The target was the Halobacterial output domain-containing protein from Halorussus.

Target sequence: MSEKQQPPRSKSLLTHELEADQTPSEGVVAAVSAASESDPADIEPLAEAIDPDAVDALFADHYDGTPRGTGYVQFAYAGYDVVVSGDGLVSLLGDG

Starting antibody Fv, with each chain numbered sequentially: VH: QVQLLESGAELARPGASVKLSCKASGYIFKHFLLQWVRQRPGQGLEWIGAIFAESGRTRYSQKFKGKATLTADTSSSTASMQLSSLASEDSAVYYCARMDIGEDYWGQGTSVTVSS VL: DIQMTQSPSSLSASLGGKVTITCKANQDIGNLLAWYQHKPGKGPRLLIYYASNLGSGISSRFSGSGSGRDYSFSISNLEPEDAATYYCLQSANRISTFGGGTKLEIK

Co-folded model of the target and the binder:
């Protein structure tokens, strides 16, 4: 996690809404692809920055139907600060 | 600089519809969502809904389903809200906003008056 | 839609004092909660996001805390400019909800 959470100096560059059939990890790659105007194949693998299965699991529903995915996680990836939140948004922050 | 410029005040009769607009500048419109909020006289803030500018997908609070319709036109960087079947309780100031992580941007507000 | 109960609805406090306002959700909102200041004739102003983080350019006299369903917001060392109405806003589950607001008067 970046210590720059407090105080925030990064600007929001893009917010991606997760689609119904899109995992959080897939949404992160899609967001970075859009912001960098790069094909996903040309972007560093997400696994080098964070475990994609762990990110997806943090926001998976409980087996009893109650949401487990409230909250957010923030990490650096592909030159961006990435925030994935339980409201189904992936935000990219940058230095401007 | 990011700016949200809302359309001018509206005066309407009960049962009519109005369309409010919010023109964005200073950022890449399609990369963000816009939200709409109102405040009736003497009341608190009410969240109406949001629209994702590129996809056009919308979210509405339950209270405003069927009352508000949100659209966005990326070619003009303009979000719009149509309010239908106006009643006196819809008299309010209506804001558009871009609410980001750690910062937000608000329009100046549009007054809607529904006169009986 | 998630329901937010904000308390108190109004309060008065002296310059240099401290006030605390609370919001309670009817379900866990995972710290996806913000606090706003709203003055007549102006648009709302973001103070706190994600329950405890200061918004851009916001004084450290403002603070937030809480988790789960229960959240608190405080203003320390009150100044005349702090007279306003304050709202919490939850943004869990893609539908946002404002609390009912707290009108703060400075004596």
């Amino acid at each position: 996690m970046s210590e720059k959470q407090q105080p925030p100096r990064s600007k929001s560059l893009l917010t991606h809404e997760l689609e119904a059939d899109q995992t959080p990890s897939e949404g992160v790659v899609a967001a970075v692809s859009a912001a960098s105007e790069s094909d996903p194949a040309d972007i560093e693998p997400l696994a080098e920055a964070i475990d994609p299965d762990a990110v997806d699991a943090l926001f998976a529903d409980h087996y009893d139907g109650t949401p487990r995915g409230t909250g957010y996680v923030q990490f650096a990836y592909a030159g961006y600060d990435v925030v994935v939140s339980g409201d189904g948004l992936v935000s990219l922050l940058g230095d401007g | 600089q990011v700016q949200l410029l809302e359309s001018g005040a509206e005066l309407a009769r009960p049962g009519a519809s109005v369309k409010l607009s919010c023109k964005a500048s200073g950022y890449i419109f399609k990369h963000f969502l816009l939200q709409w909020v109102r405040q009736r006289p003497g009341q608190g803030l009410e969240w109406i809904g949001a629209i994702f500018a590129e996809s056009g997908r919308t979210r509405y609070s339950q209270k405003f389903k069927g009352k508000a319709t949100l659209t966005a036109d990326t070619s003009s960087s303009t979000a719009s809200m149509q309010l239908s079947s106006l009643a006196s309780e819809d008299s309010a100031v209506y804001y558009c906003a871009r609410m980001d992580i750690g910062e937000d941007y608000w329009g100046q507000g549009t007054s809607v008056t529904v006169s009986s | 839609d998630i329901q937010m109960t904000q308390s108190p609805s109004s309060l008065s406090a002296s310059l240099g004092g401290k006030v605390t306002i609370t919001c309670k959700a009817n379900q866990d909102i995972g710290n996806l909660l913000a606090w706003y200041q709203h003055k007549p004739g102006k648009g709302p102003r973001l103070l706190i996001y994600y329950a405890s983080n200061l918004g851009s350019g916001i004084s450290s006299r403002f603070s937030g805390s809480g988790s789960g369903r229960d959240y608190s917001f405080s203003i320390s060392n009150l100044e005349p400019e702090d007279a306003a109405t304050y709202y919490c806003l939850q943004s869990a589950n893609r539908i946002s909800t404002f609390g009912g607001g707290t009108k703060l008067e400075i004596k």

All structures here were modelled, and every effect on binding is a computed estimate that has not been tested experimentally.

The first design combined heavy L33Y with light Y49V and N53Y, which left the predicted hold on the target far looser than at the start. Heavy Leu33 had grazed target Thr15 and Leu89, light Asn53 had brushed target Tyr72, and the light framework residue Tyr49 had made no lasting contact. The variant could not be placed reliably, so the contacts gave no explanation. The starting sequence remained the parent.

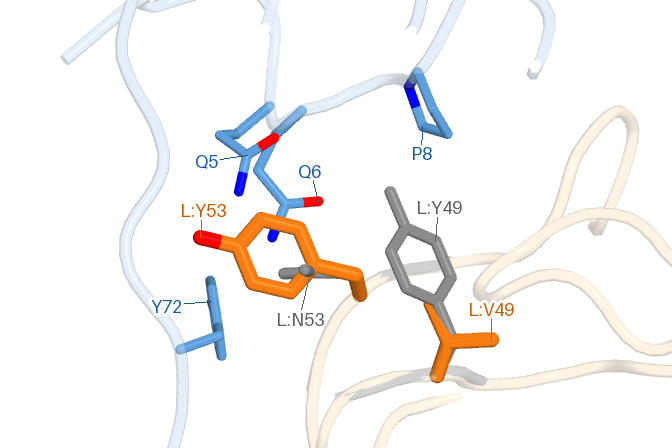
Light N53Y and Y49V are overlaid on the parent's pose near target Gln6 and Tyr72, with old side chains gray, new ones orange and target residues blue. Dashes in these pictures mark polar contacts in a single prediction; only those that persist from model to model count as bonds in the text.

Heavy F32W with light N93S was predicted to be highly detrimental to binding relative to the parent. Heavy Phe32, in CDR-H1, had lain against the target strand at Ser12, Leu13 and Leu14, whereas light Asn93 had only skimmed target Asp87. No dependable complex emerged. The larger indole may not have fitted along that strand, although it was never tried alone.

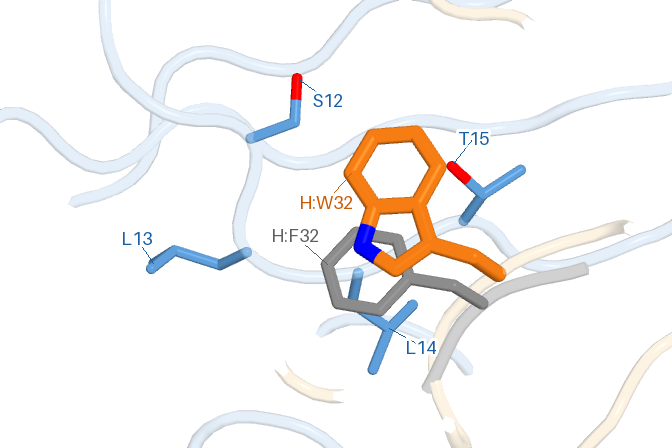
Heavy F32W is shown beside target Ser12 through Thr15.

With heavy K30T and F52Y plus light S91H, the binder was predicted to grip the target better. In CDR-H2, heavy Phe52 had rested on target Glu17 and Leu89. Tyrosine instead lay against His16 and Glu17 and hydrogen-bonded to the target's Thr15 backbone. In CDR-L3, light His91 formed a hydrogen bond with target Asp87, which serine had hardly reached. Heavy position 30 made no stable contact either way. The added polar reach plausibly explained the gain, and all three substitutions were carried forward.

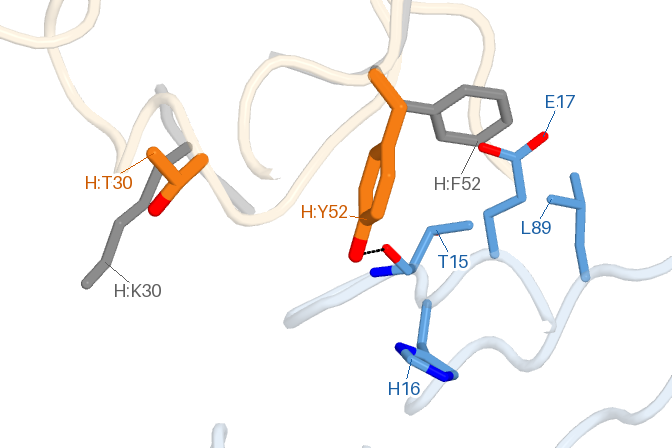
Heavy F52Y and K30T appear with target Thr15, His16, Glu17 and Leu89.

Heavy G102E with light A92S and R94T left the modelled hold much looser than the new parent's. Light Arg94, in CDR-L3, had formed a salt bridge with target Glu17 and hydrogen bonds to the Leu18 and Asp87 backbones, despite sitting near the target's like-charged Arg68. Threonine merely brushed Asp87. Heavy Glu102 gained a hydrogen bond to the target's Ser10 backbone, and light Ser92 stayed marginal. Losing the long cation near acidic residues probably outweighed that gain.

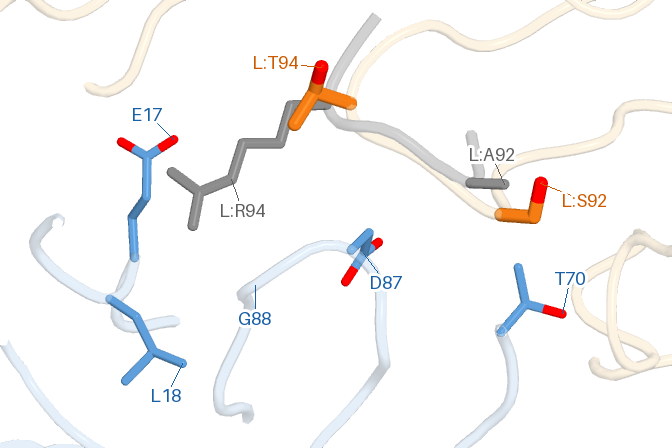
Light R94T and A92S are drawn near target Glu17, Leu18, Thr70 and Asp87.

Light G30N, N31D and S52N were predicted to benefit binding relative to the parent. In CDR-L1, light Gly30 had only skimmed target Thr70 and Gly71, while asparagine hydrogen-bonded to the target's Arg68 backbone. The other two positions had no persistent contact before or after. An amide where there had been no side chain was the most visible explanation, though it was not isolated. This design became the parent.

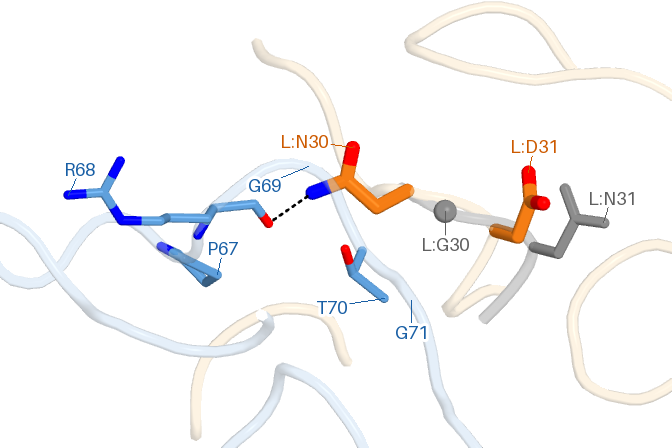
Light G30N and N31D are shown with target Pro67 through Gly71.

With heavy H31F and E54K, the binder gripped better in the prediction. Heavy Phe31, in CDR-H1, gave up histidine's hydrogen bond to the target's Leu13 backbone but kept the packing against Leu14 and the main-chain hydrogen bond with Thr15. A nonpolar ring may have suited that leucine better. Heavy Lys54 reversed a charge and just reached target Ala34, where glutamate had made no regular contact. Elsewhere, heavy Leu33 and Tyr52 gained packing against target Thr15 and His16 respectively, while light Arg94 lost contacts with target Glu17 and Leu18. Both substitutions joined the parent.

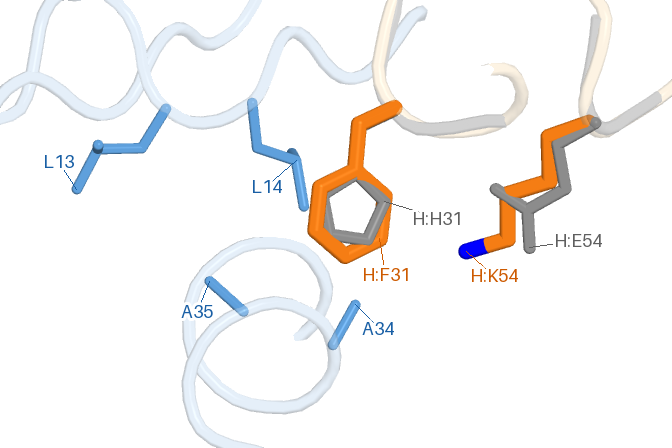
Heavy H31F and E54K appear beside target Leu13, Leu14, Ala34 and Ala35.

Heavy R57N and E103I with light Y50H left the predicted hold far looser. Heavy Arg57, in CDR-H2, had formed a salt bridge with target Glu19, whereas asparagine only grazed Glu17. In CDR-L2, light His50 kept tyrosine's contact with target Tyr72 but lost Val83. Heavy position 103 went from no stable contact to skimming target Ser10 through Ser12, and heavy Leu33 shifted from target Thr15 to Leu89. The lost charge pair and reduced hydrophobic cover could both have contributed.

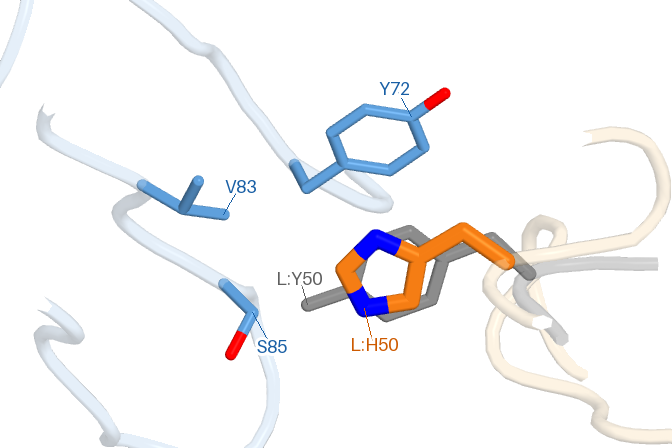
Light Y50H is drawn with target Tyr72, Val83 and Ser85.

Heavy L33H, Y52F and I101P were expected to be detrimental to binding relative to the parent. Heavy His33 traded packing against target Thr15 for contacts with Leu89 and Glu17, including a hydrogen bond to the latter. However, heavy Phe52 lost tyrosine's hydrogen bond to target His16, and heavy Pro101, in CDR-H3, gave up isoleucine's packing against target Val83 and Ser91. The links from heavy Arg59 to target Glu17 and from light His91 to target Asp87 also disappeared. New contacts from heavy Glu103 and light Arg94 apparently did not compensate.

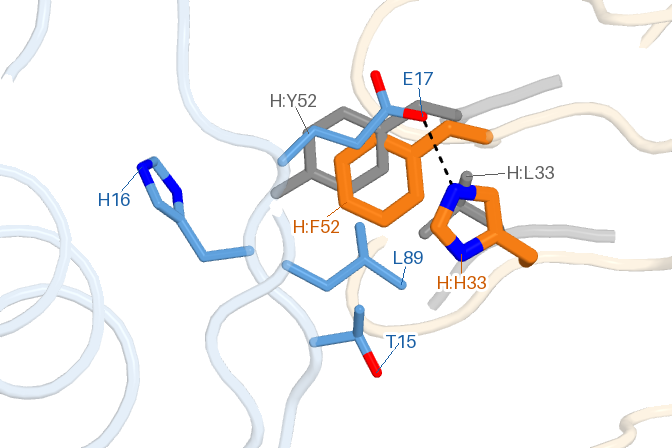
Heavy Y52F and L33H are shown near target Thr15, His16, Glu17 and Leu89.

With heavy I101Q and light A92M, the computed grip was worse. Heavy Gln101 still lay against target Val83 but lost Ser91, and light Met92 lost alanine's faint contact with target Gly86 and Asp87. Contacts appeared elsewhere, including a hydrogen bond from light Asn53 to target Tyr72. A polar amide may simply have been a poorer neighbour for the valine than isoleucine was.

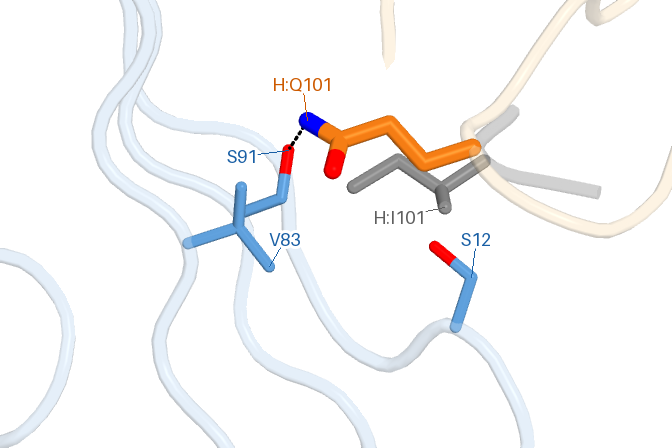
Heavy I101Q appears with target Ser12, Val83 and Ser91.

Heavy L33F and I101L with light R94F loosened the predicted hold greatly. In the parent, heavy Leu33 had rested on target Thr15, heavy Ile101 on Val83 and Ser91, and light Arg94 on Asp87. The variant had no trustworthy pose. Extra bulk at heavy 33 and the loss of a cation beside an aspartate were both possible causes.

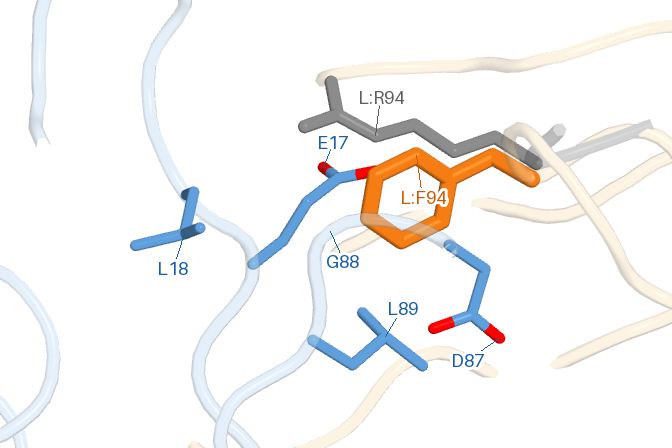
Light R94F is overlaid on the parent's pose near target Glu17, Leu18, Asp87 and Leu89.

Heavy F31L and R59N were predicted to harm binding severely. They removed the ring that had lain against target Leu14 and the CDR-H2 charge that had paired with target Glu17. Either loss could have mattered, but the model could not position this variant well enough to show its contacts.

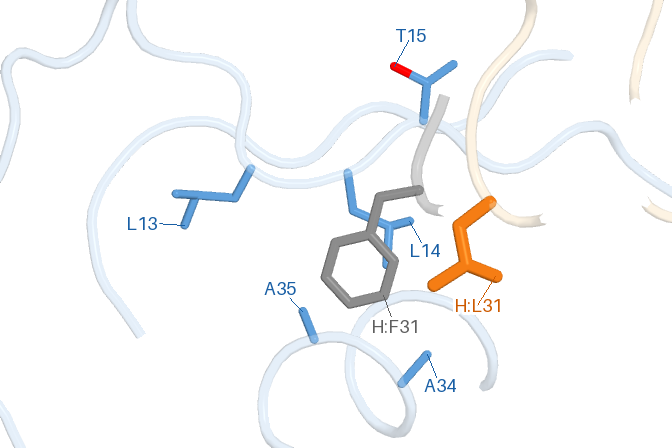
Heavy F31L is drawn beside target Leu13, Leu14, Thr15, Ala34 and Ala35.

With light L32S and A92L, the binder was expected to grip worse than the parent. Light Leu32, in CDR-L1, had covered target Gly86 and Asp87, which light Ala92 had also brushed. Neither replacement kept a stable contact. Packing by heavy Leu33, heavy Tyr52 and light Tyr50 also thinned, although heavy Arg57 and Glu103 gained contacts. Serine was probably too small to cover that target loop.

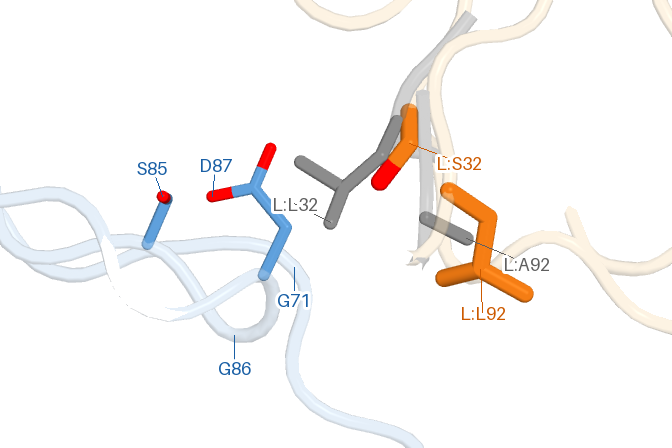
Light L32S and A92L are shown with target Gly71, Ser85, Gly86 and Asp87.

Heavy I101L with light A92N left the predicted hold about as it was. Leucine lay against target Val83 and Ser91 just as isoleucine had, and light Asn92, like alanine, only grazed target Gly86 and Asp87. Heavy 101 thus seemed to accept another aliphatic side chain of the same size, which cast suspicion on heavy L33F or light R94F in the earlier design containing I101L. The parent was retained.

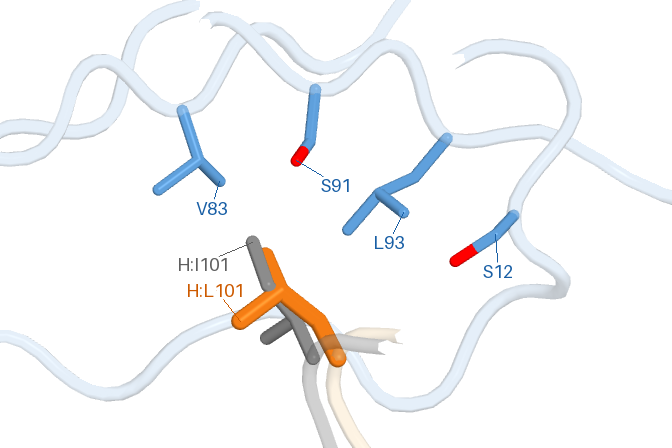
Heavy I101L appears among target Ser12, Val83, Ser91 and Leu93.

Heavy F31Y with light L32E was computed to be strongly detrimental to binding. Heavy Phe31 had rested on target Leu14, and light Leu32 on target Gly86 and Asp87. No reliable complex was obtained. Glutamate might have been repelled by Asp87, or the added hydroxyl might have been awkward beside Leu14.

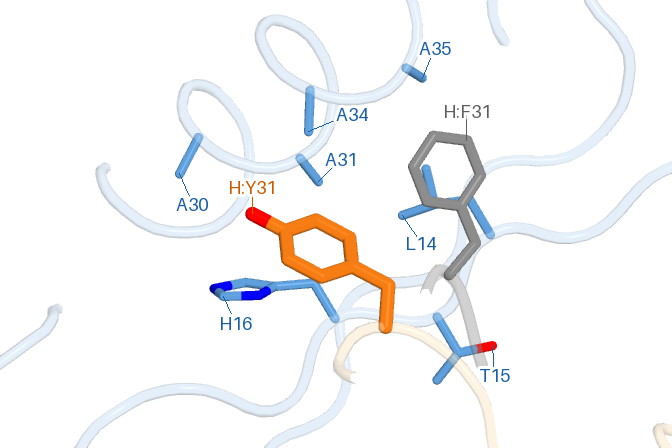
Heavy F31Y is drawn near target Leu14, Thr15, His16, Ala34 and Ala35.

With heavy D100N and light L32I, the modelled grip was far worse. Heavy Asp100, in CDR-H3, had sat against target Ser12, and light Leu32 against the target's Gly86 and Asp87. One substitution removed a charge and the other moved a branch point, yet the variant could not be placed with confidence. The old contacts did not explain so large an effect.

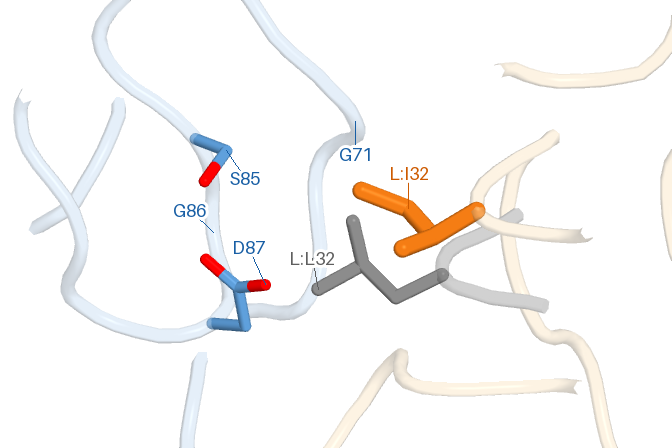
Light L32I is shown beside target Gly71, Ser85, Gly86 and Asp87.

Heavy I101Y with light N30D left the predicted hold looser than the parent's. Heavy Tyr101 kept target Val83, exchanged Ser91 for Leu93 and hydrogen-bonded to Gln74. Light Asp30 bonded to the backbone of target Gly69, which asparagine had only brushed. Meanwhile, light Tyr50 gained a hydrogen bond to target Ser85 but came off Val83. The new polar contacts may have been worth less than the original packing around that valine.

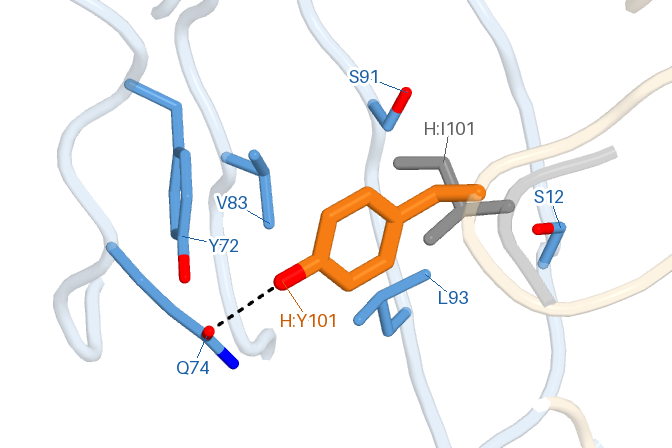
Heavy I101Y appears with target Gln74, Val83, Ser91 and Leu93.

Heavy Y52S with light Y50V was predicted to be detrimental to binding. Heavy Ser52 lost the hydrogen bond and packing at target His16 and scarcely reached Glu17. Light Val50 kept target Tyr72 but lost Val83, as histidine had at that position. Heavy Glu103 gained contact with target Ser12, but the shorter side chains apparently could not span the surfaces the tyrosines had covered.

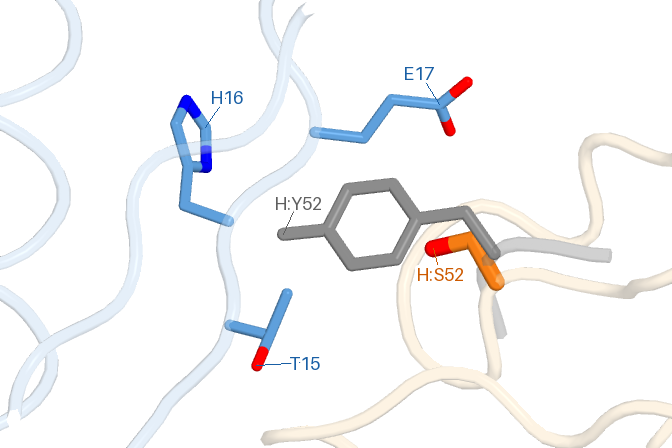
Heavy Y52S is drawn beside target Thr15, His16 and Glu17.

The best design overall carried heavy K30T, H31F, F52Y and E54K with light G30N, N31D, S52N and S91H. It was predicted to bind far better than the start, and its interface was modelled with confidence.

Its sequence: VH: QVQLLESGAELARPGASVKLSCKASGYIFTFFLLQWVRQRPGQGLEWIGAIYAKSGRTRYSQKFKGKATLTADTSSSTASMQLSSLASEDSAVYYCARMDIGEDYWGQGTSVTVSS VL: DIQMTQSPSSLSASLGGKVTITCKANQDINDLLAWYQHKPGKGPRLLIYYANNLGSGISSRFSGSGSGRDYSFSISNLEPEDAATYYCLQHANRISTFGGGTKLEIK

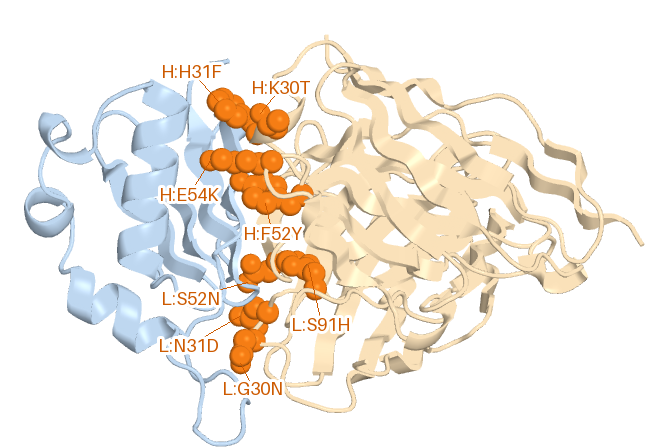
The whole final complex is shown with the target pale blue, the binder pale orange and side chains that differ from the start as orange spheres.

For this target, the predictions favored covering the strand from Ser12 to Glu17 with the heavy chain: phenylalanines at 31 and 32 around target Leu14, Leu33 on Thr15, Asp100 on Ser12, and Tyr52 providing both a ring and a hydrogen bond at His16. Target Glu17 and Glu19 were best met by long cations, heavy Arg59 and Arg57. Around target Val83, the preference was for isoleucine or leucine at heavy 101, together with light Tyr50 reaching across to target Tyr72. Target Asp87 was served by light Leu32, His91 and Arg94, which combined packing, a hydrogen bond and nearby positive charge.

The predictions disfavored designs that removed those arginines, shortened the tyrosines, put rings at heavy 33, enlarged heavy Phe32 or replaced light Leu32. Because every substitution came with others, these were patterns across designs and not isolated effects. Extra hydrogen bonds tended to accompany predicted gains when the main packing and salt bridges survived, and did not rescue designs that gave them up.